The surface this binder covers is a helical face of a sigma factor from Bacillaceae, lined with aromatic, acidic and polar side chains. Sigma factors direct bacterial RNA polymerase to promoters.

The target's sequence is: MDLDEAYRLYVNDLYRYLYSLSKSHFTAEDLVQESYYKAFLYMEDYEIKNIKTWLFKVAYHAFIDWQRRISGWCFMKRR

The binder is a 113-residue nanobody, which starts as: EVQLVESGGGVVQPGGSLRLSCVASRITYRIGLMAWYRQTPGNQRDWLATILRRGRAFYADSVKGRFTVSRDNAKNTVYLQMNSLRPEDTALYYCRDLLRGYWGQGTLVTVSS

Predicted structure:
Amino acid sequence: MDLDEAYRLYVNDLYRYLYSLSKSHFTAEDLVQESYYKAFLYMEDYEIKNIKTWLFKVAYHAFIDWQRRISGWCFMKRR
Amino acid sequence: EVQLVESGGGVVQPGGSLRLSCVASRITYRIGLMAWYRQTPGNQRDWLATILRRGRAFYADSVKGRFTVSRDNAKNTVYLQMNSLRPEDTALYYCRDLLRGYWGQGTLVTVSS
């Protein structure tokens, strides 16, 4: 399965998942784009056997990293 | 049907600059995750830069510091500013919607004295 096919099949589900986590249209859209960009980079050198599972795992980690940036940024600014 | 249209290519001397544009033909289509590629004869298309919808950008090492990708979402347009051009930058330059897989038709850049 190539990236274009994976986009057509899974982008809406991935968006809904990330929106359910972030509660933000803009955050969910950015994290979807980041996840597919990471898949694009990875697939230049490697094969992904289950691209749906891979994308959702990467998307979750991207969301966690986003949360840390917001929490750490606010925490650092108070000092 | 969406068409991506590149423009701004031309002939320029080494050390010169060019600004490429890529606009989507359909008003209801909003550009998303966009990239620039280039291709020389007999070779596959080489990735140059990617820009996220909110402006975060990534670059290939070969163009980092010389090329800058930007976007104007109100104009549904992505730009590639190319500075300090070299003969090896001579190529067809393409924009691409990475999420949907659309390609433009290309704009030719020739760097020659």
């Amino acid at each position: 399965m190539d990236l274009d096919e994976a986009y057509r099949l899974y982008v809406n589900d991935l968006y809904r998942y990330l929106y359910s986590l972030s509660k933000s249209h803009f955050t969910a859209e950015d994290l979807v784009q980041e996840s597919y960009y990471k898949a694009f980079l990875y697939m230049e050198d490697y094969e992904i056997k289950n691209i749906k599972t891979w994308l959702f795992k990467v998307a979750y980690h991207a969301f966690i990293d986003w949360q840390r940036r917001i929490s750490g940024w606010c925490f650092m600014k108070r000092r | 049907e969406v068409q991506l249209v590149e423009s701004g290519g031309g002939v320029v001397q080494p050390g010169g600059s060019l600004r490429l544009s890529c606009v989507a033909s359909r008003i209801t289509y909003r550009i998303g995750l966009m990239a620039w590629y280039r291709q020389t004869p007999g070779n596959q298309r080489d990735w140059l830069a990617t820009i996220l919808r909110r402006g975060r950008a990534f670059y290939a090492d070969s163009v980092k510091g010389r090329f800058t990708v930007s976007r104007d979402n109100a104009k549904n347009t992505v730009y590639l500013q190319m500075n300090s051009l070299r003969p090896e930058d001579t190529a067809l330059y393409y924009c691409r919607d990475l999420l949907r897989g659309y390609w433009g038709q290309g704009t030719l850049v020739t760097v020659s004295s």

Its positions are numbered sequentially, not by an antibody scheme, and the CDRs are its three variable loops. Every structure and outcome here is computed, with nothing measured in an assay. Each mutant is made from and compared with the parent, the best design so far.

Problem: What would you expect R to E at position 53 in CDR2, together with R to V at position 100 in CDR3, to do to binding?

Solution: They probably strengthen it greatly. The starting design has no reliable placement on the target, whereas the mutant's E53 rests against target Q33 and hydrogen-bonds to it, including through a backbone contact. V100 finds no lasting partner. This mutant cannot separate the two changes, and both pass into the new parent.

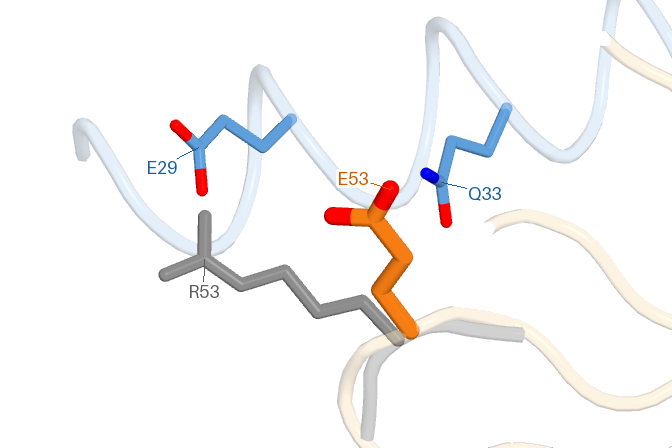
R to E at position 53 near target E29 and Q33, with the old side chain gray, the new one orange and target residues blue. The close-ups each come from a single predicted structure, whose polar contacts are dashed; the text follows the consensus of the predictions, so the two can differ.

Problem: Is R to K at position 54 in CDR2 likely to hurt the interaction?

Solution: Yes, it likely hurts badly. Binder R54 lies against target F26 and D30. Lysine keeps F26 but turns to a salt bridge with target E29, while binder R56 gains one with D30. These contacts do not explain the loss, though arginine's broad, flat tip may fit better. The parent stays.

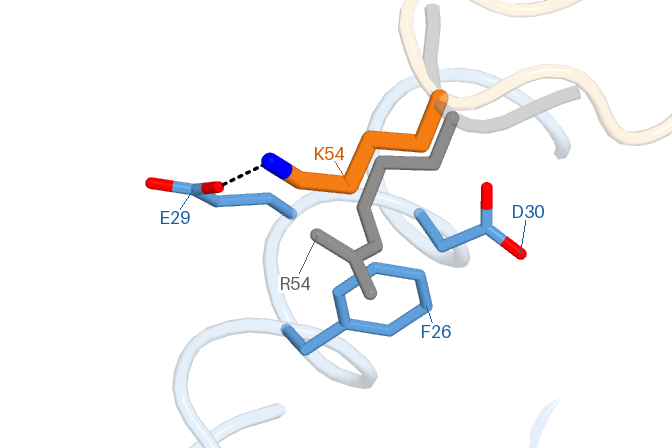
R to K at position 54, with target F26, E29 and D30.

Problem: Does predicted binding rise after F to L at position 58 in CDR2?

Solution: No, it falls sharply. Binder F58 sits against target E34 and Y37, and with leucine the complex has no dependable arrangement. Leucine is also hydrophobic, so the ring's size and flatness probably matter. F58 is kept.

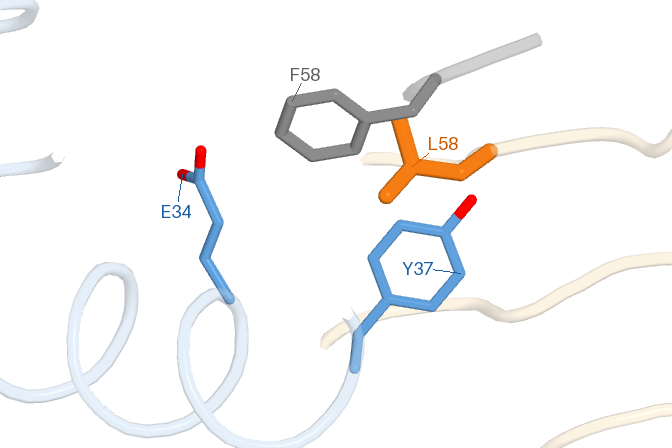
F to L at position 58, with target E34 and Y37.

Problem: In which direction does L to F at position 98 in CDR3 shift predicted affinity?

Solution: Upward; affinity likely rises. Binder L98 touches target Y37 and F40 and makes a backbone hydrogen bond to Y36. Phenylalanine gives up that bond, keeps both packing partners and reaches target L41. Meanwhile binder R96 trades contact with F40 for a salt bridge to target E44. The larger ring plausibly covers this hydrophobic patch better, and the mutant becomes the parent.

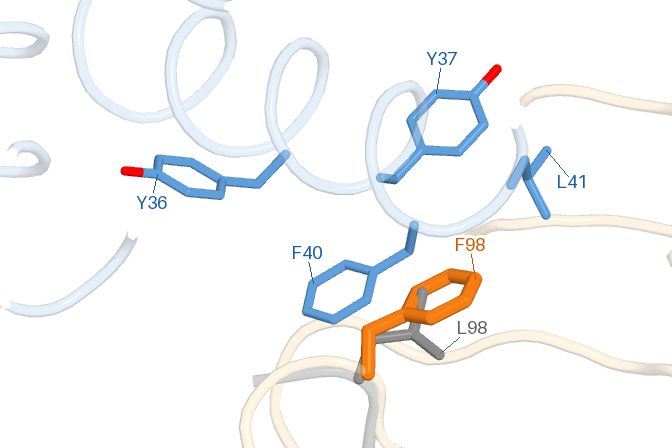
L to F at position 98, with target Y36, Y37, F40 and L41.

Problem: What, if anything, would you expect T to L at position 50 in CDR2 to do to binding?

Solution: It probably weakens it greatly. Binder T50 tucks against target Y37, while the mutant cannot be placed with confidence. There may be too little room for a larger side chain, so threonine stays.

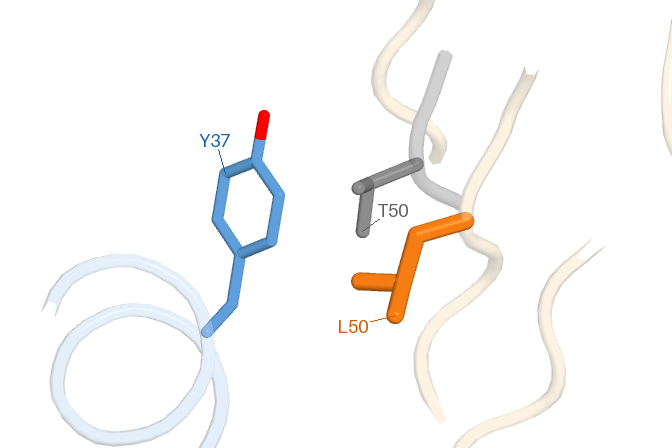
T to L at position 50, with target Y37.

Problem: Are E to R at position 53 and L to I at position 99 in CDR3 likely to hurt the interaction?

Solution: Yes, they likely do serious harm. In the parent, E53 hydrogen-bonds to target Q33 and L99 leans on target Y7 and F40. The mutant has no trustworthy pose. Either change could be responsible on this evidence, and the pair is dropped.

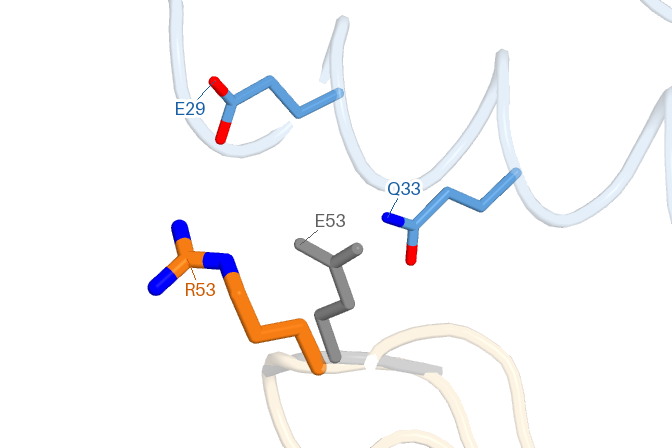
E to R at position 53, laid onto the parent's pose, with target E29 and Q33.

Problem: Does predicted binding rise after E to R at position 53 alone?

Solution: No, it falls steeply. Arginine here is enough to leave the pose uncertain, with no help from position 99. Glutamate can accept a hydrogen bond from the amide of target Q33, whereas arginine is longer and its side chain only donates. That difference may explain the result, and E53 remains.

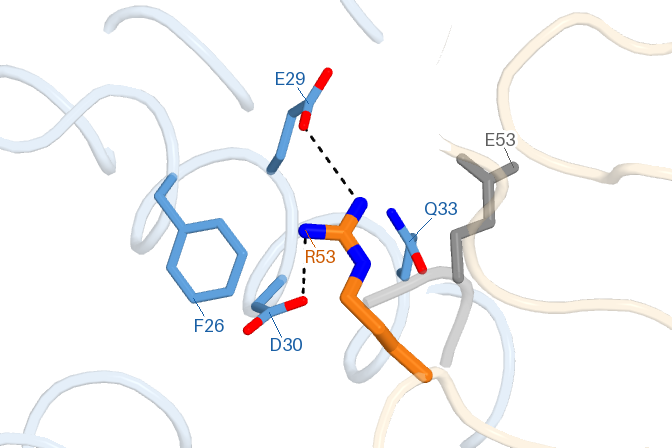
E to R at position 53, with target F26, E29, D30 and Q33.

Problem: Which way does L to H at position 52 in CDR2 shift predicted affinity?

Solution: Downward; affinity likely drops a long way. Binder L52 nestles against target D30 and Q33, and the histidine mutant finds no clear placement. Polar residues still offer carbon atoms to pack against, and leucine's shape may suit them better than a rigid, polar ring. The parent stands.

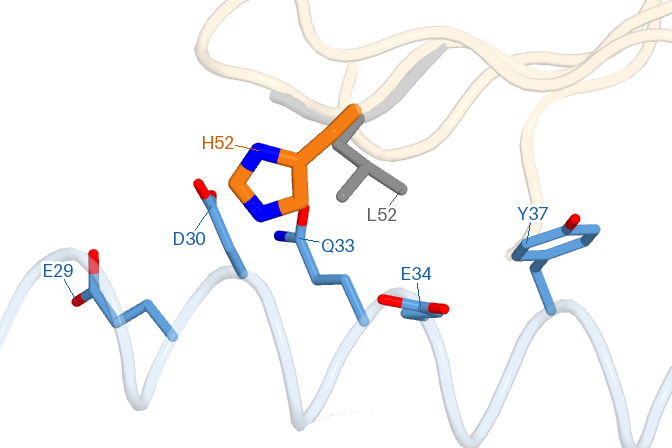
L to H at position 52, laid onto the parent's pose, with target D30, Q33 and their neighbours.

Problem: What would you expect R to Y at position 56 in CDR2 to do to binding?

Solution: It probably weakens it severely. Binder R56 forms a salt bridge with target E34, although it also lies near the like charge of target R69. With tyrosine, no convincing pose emerges. The salt bridge seems to outweigh any repulsion, and R56 is retained.

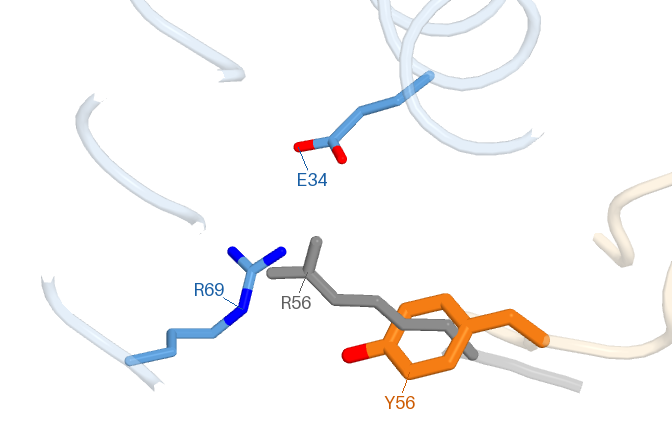
R to Y at position 56, with target E34 and R69.

Problem: Is F to Y at position 58 likely to hurt the interaction?

Solution: Yes, it likely hurts a great deal. Tyrosine only adds a hydroxyl to the ring that meets target E34 and Y37, yet the placement becomes unreliable. The hydroxyl may crowd the site or be costly to bury. The parent is unchanged.

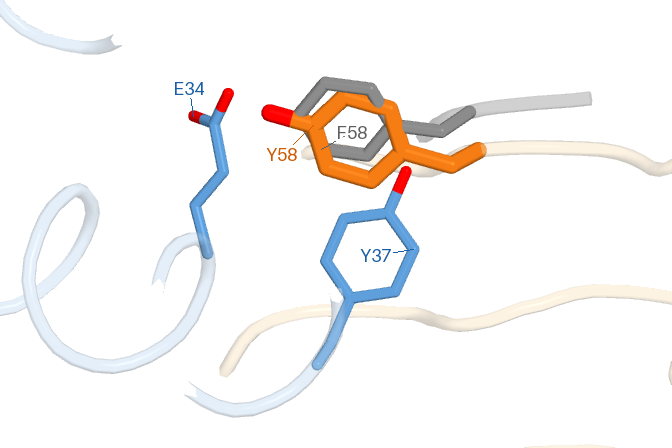
F to Y at position 58, with target E34 and Y37.

Problem: Does predicted binding rise after F to N at position 58?

Solution: No, it falls heavily, and the pose is again uncertain. Asparagine is short and polar, and presumably cannot replace the ring's broad contact with target E34 and Y37. The change is discarded.

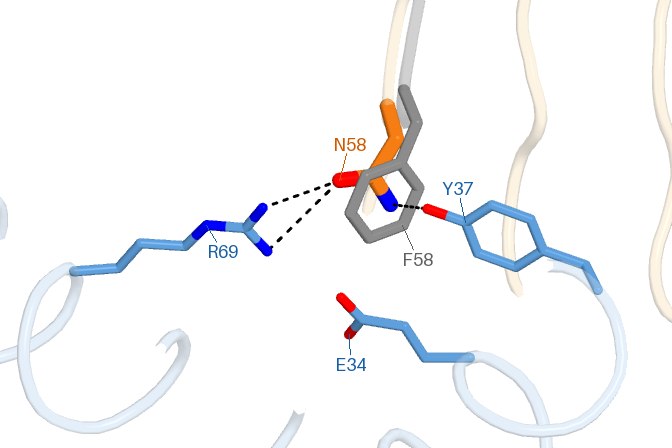
F to N at position 58, with target E34, Y37 and R69.

Problem: In which direction does F to P at position 98 shift predicted affinity?

Solution: Downward; affinity likely drops sharply. Of the ring's partners on the target, Y37, F40 and L41, proline keeps only F40. Binder E53 also stops packing against target Q33, and binder R54 loses a salt bridge to target D30. New contacts, from binder L52 to target E34 and binder L99 to target L3 and Y36, do not compensate. Proline's small size and constrained backbone may both contribute. F98 stays.

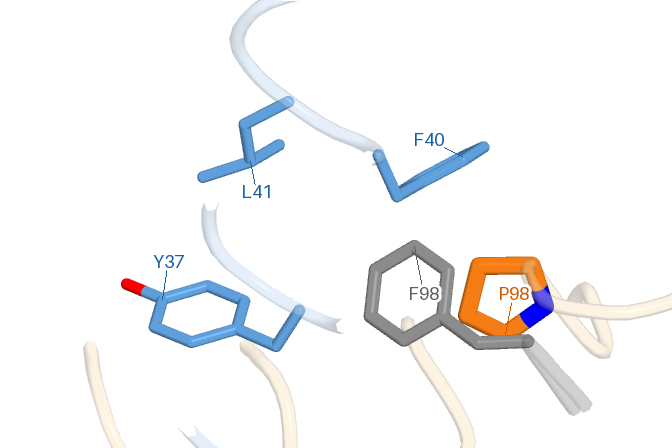
F to P at position 98, with target Y37, F40 and L41.

Problem: What would you expect F to I at position 58 to do to binding?

Solution: It probably weakens it greatly, and no reliable pose remains. Like leucine, isoleucine is hydrophobic but lacks the flat face that seems to suit target E34 and Y37. The parent holds.

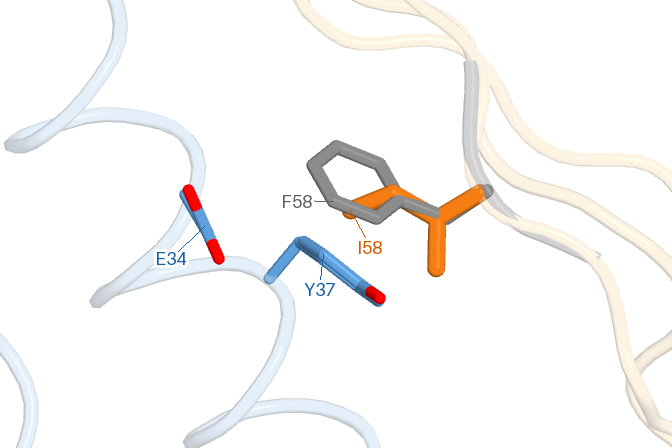
F to I at position 58, laid onto the parent's pose, with target E34 and Y37.

Problem: Are R to L at position 96 and L to I at position 99, both in CDR3, likely to hurt the interaction?

Solution: No, they should actually help. Position 96 exchanges its salt bridge with target E44 for packing against target F40. Position 99 keeps target Y7 and moves from F40 to Y36, while binder F98 lets go of target L41. Hydrophobic cover for these aromatic residues may be worth more than the salt bridge, though neither change can be credited alone. Both enter the new parent.

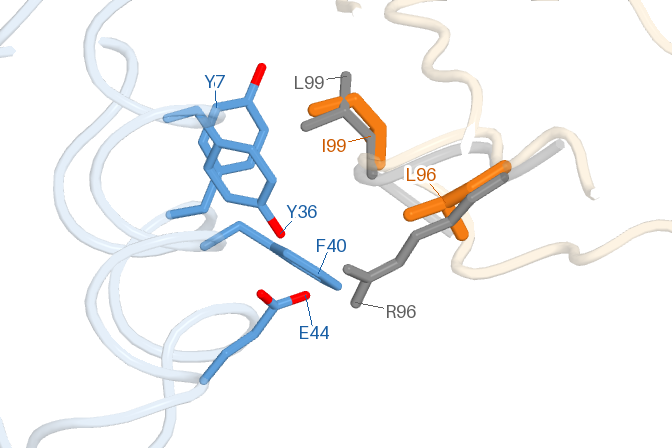
R to L at position 96 and L to I at position 99, with target Y7, Y36, F40 and E44.

Problem: Does predicted binding rise after F to S at position 58?

Solution: No, it falls far, with no settled placement. Tiny serine would probably leave a gap where the ring meets target E34 and Y37. F58 carries on.

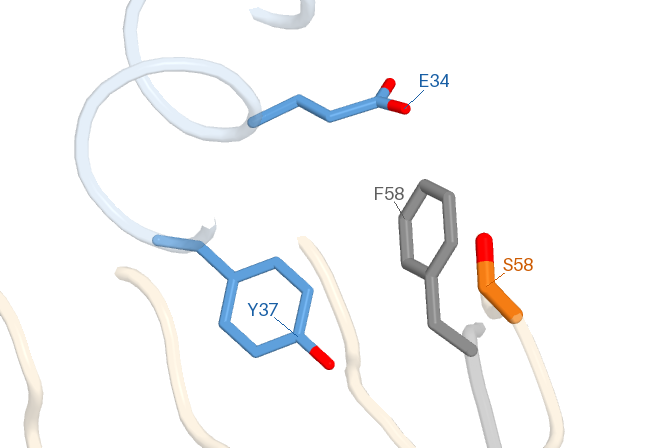
F to S at position 58, with target E34 and Y37.

Problem: Which way do T to Y at position 50 and F to D at position 98 shift predicted affinity?

Solution: Downward; affinity likely drops steeply. In this parent, T50 touches target Y37 and F98 spans target Y36, Y37 and F40. The mutant has no credible pose. Tyrosine may be too bulky, and aspartate would put a charge against aromatic rings, but their effects cannot be separated. Neither is kept.

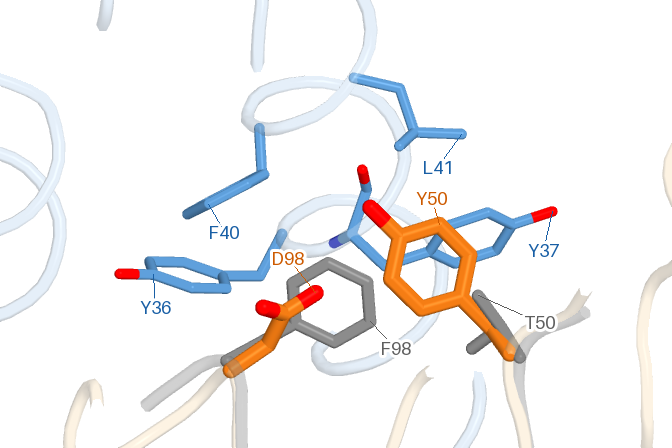
T to Y at position 50 and F to D at position 98, laid onto the parent's pose, with target Y36, Y37, F40 and L41.

Problem: What would you expect L to Q at position 33 in CDR1, together with L to I at position 52, to do to binding?

Solution: They probably weaken it greatly. Binder L33 rests on target Q33, Y36 and Y37, and binder L52 on target D30 and Q33. The mutant's placement is uncertain. Added polarity at 33, altered branching at 52, or both could be the cause. Both leucines stay.

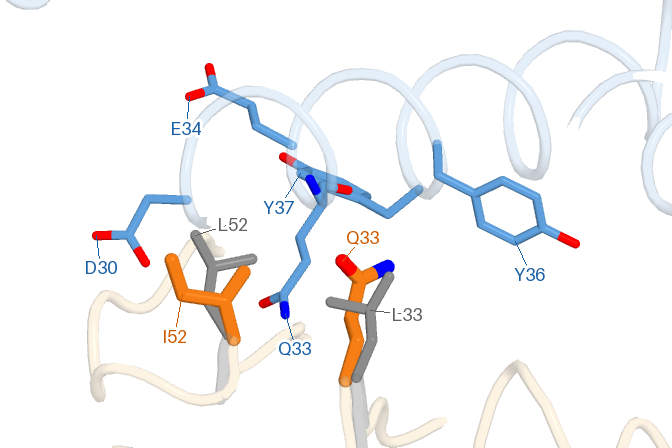
L to Q at position 33 and L to I at position 52, laid onto the parent's pose, with target D30, Q33, E34, Y36 and Y37.

The best design overall carries E53, L96, F98, I99 and V100. It is predicted to bind far better than the start, with a confidently modelled interface.

Its sequence is: EVQLVESGGGVVQPGGSLRLSCVASRITYRIGLMAWYRQTPGNQRDWLATILERGRAFYADSVKGRFTVSRDNAKNTVYLQMNSLRPEDTALYYCLDFIVGYWGQGTLVTVSS

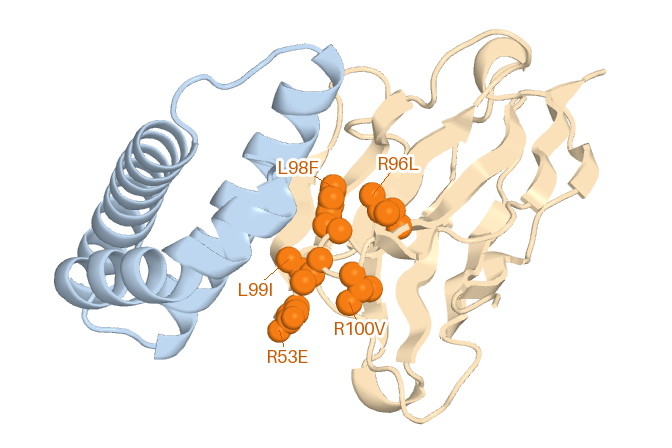
The final complex, with the target pale blue, the binder pale orange and side chains that differ from the start as orange spheres.

On the target's aromatic patch of Y7, Y36, Y37 and F40, the predictions favor hydrophobic binder residues: a ring at 98, L96 and I99 as a pair, and L33, with compact T50 beside target Y37. Position 58 appears to need phenylalanine itself, since even tyrosine fares far worse. The binder's framework also takes part, though it is never varied: its W47 meets target Y37 and L41, and its own Y37 hydrogen-bonds to target E44.

At the polar end, the predictions favor binder E53 for hydrogen bonds to target Q33, L52 for packing beside it, and R54 and R56 for salt bridges to target D30 and E34. They argue against more bulk at 50, histidine at 52, arginine at 53, proline at 98 and removing the charge at 56. Even a conservative swap, such as lysine at 54, can carry a large predicted cost.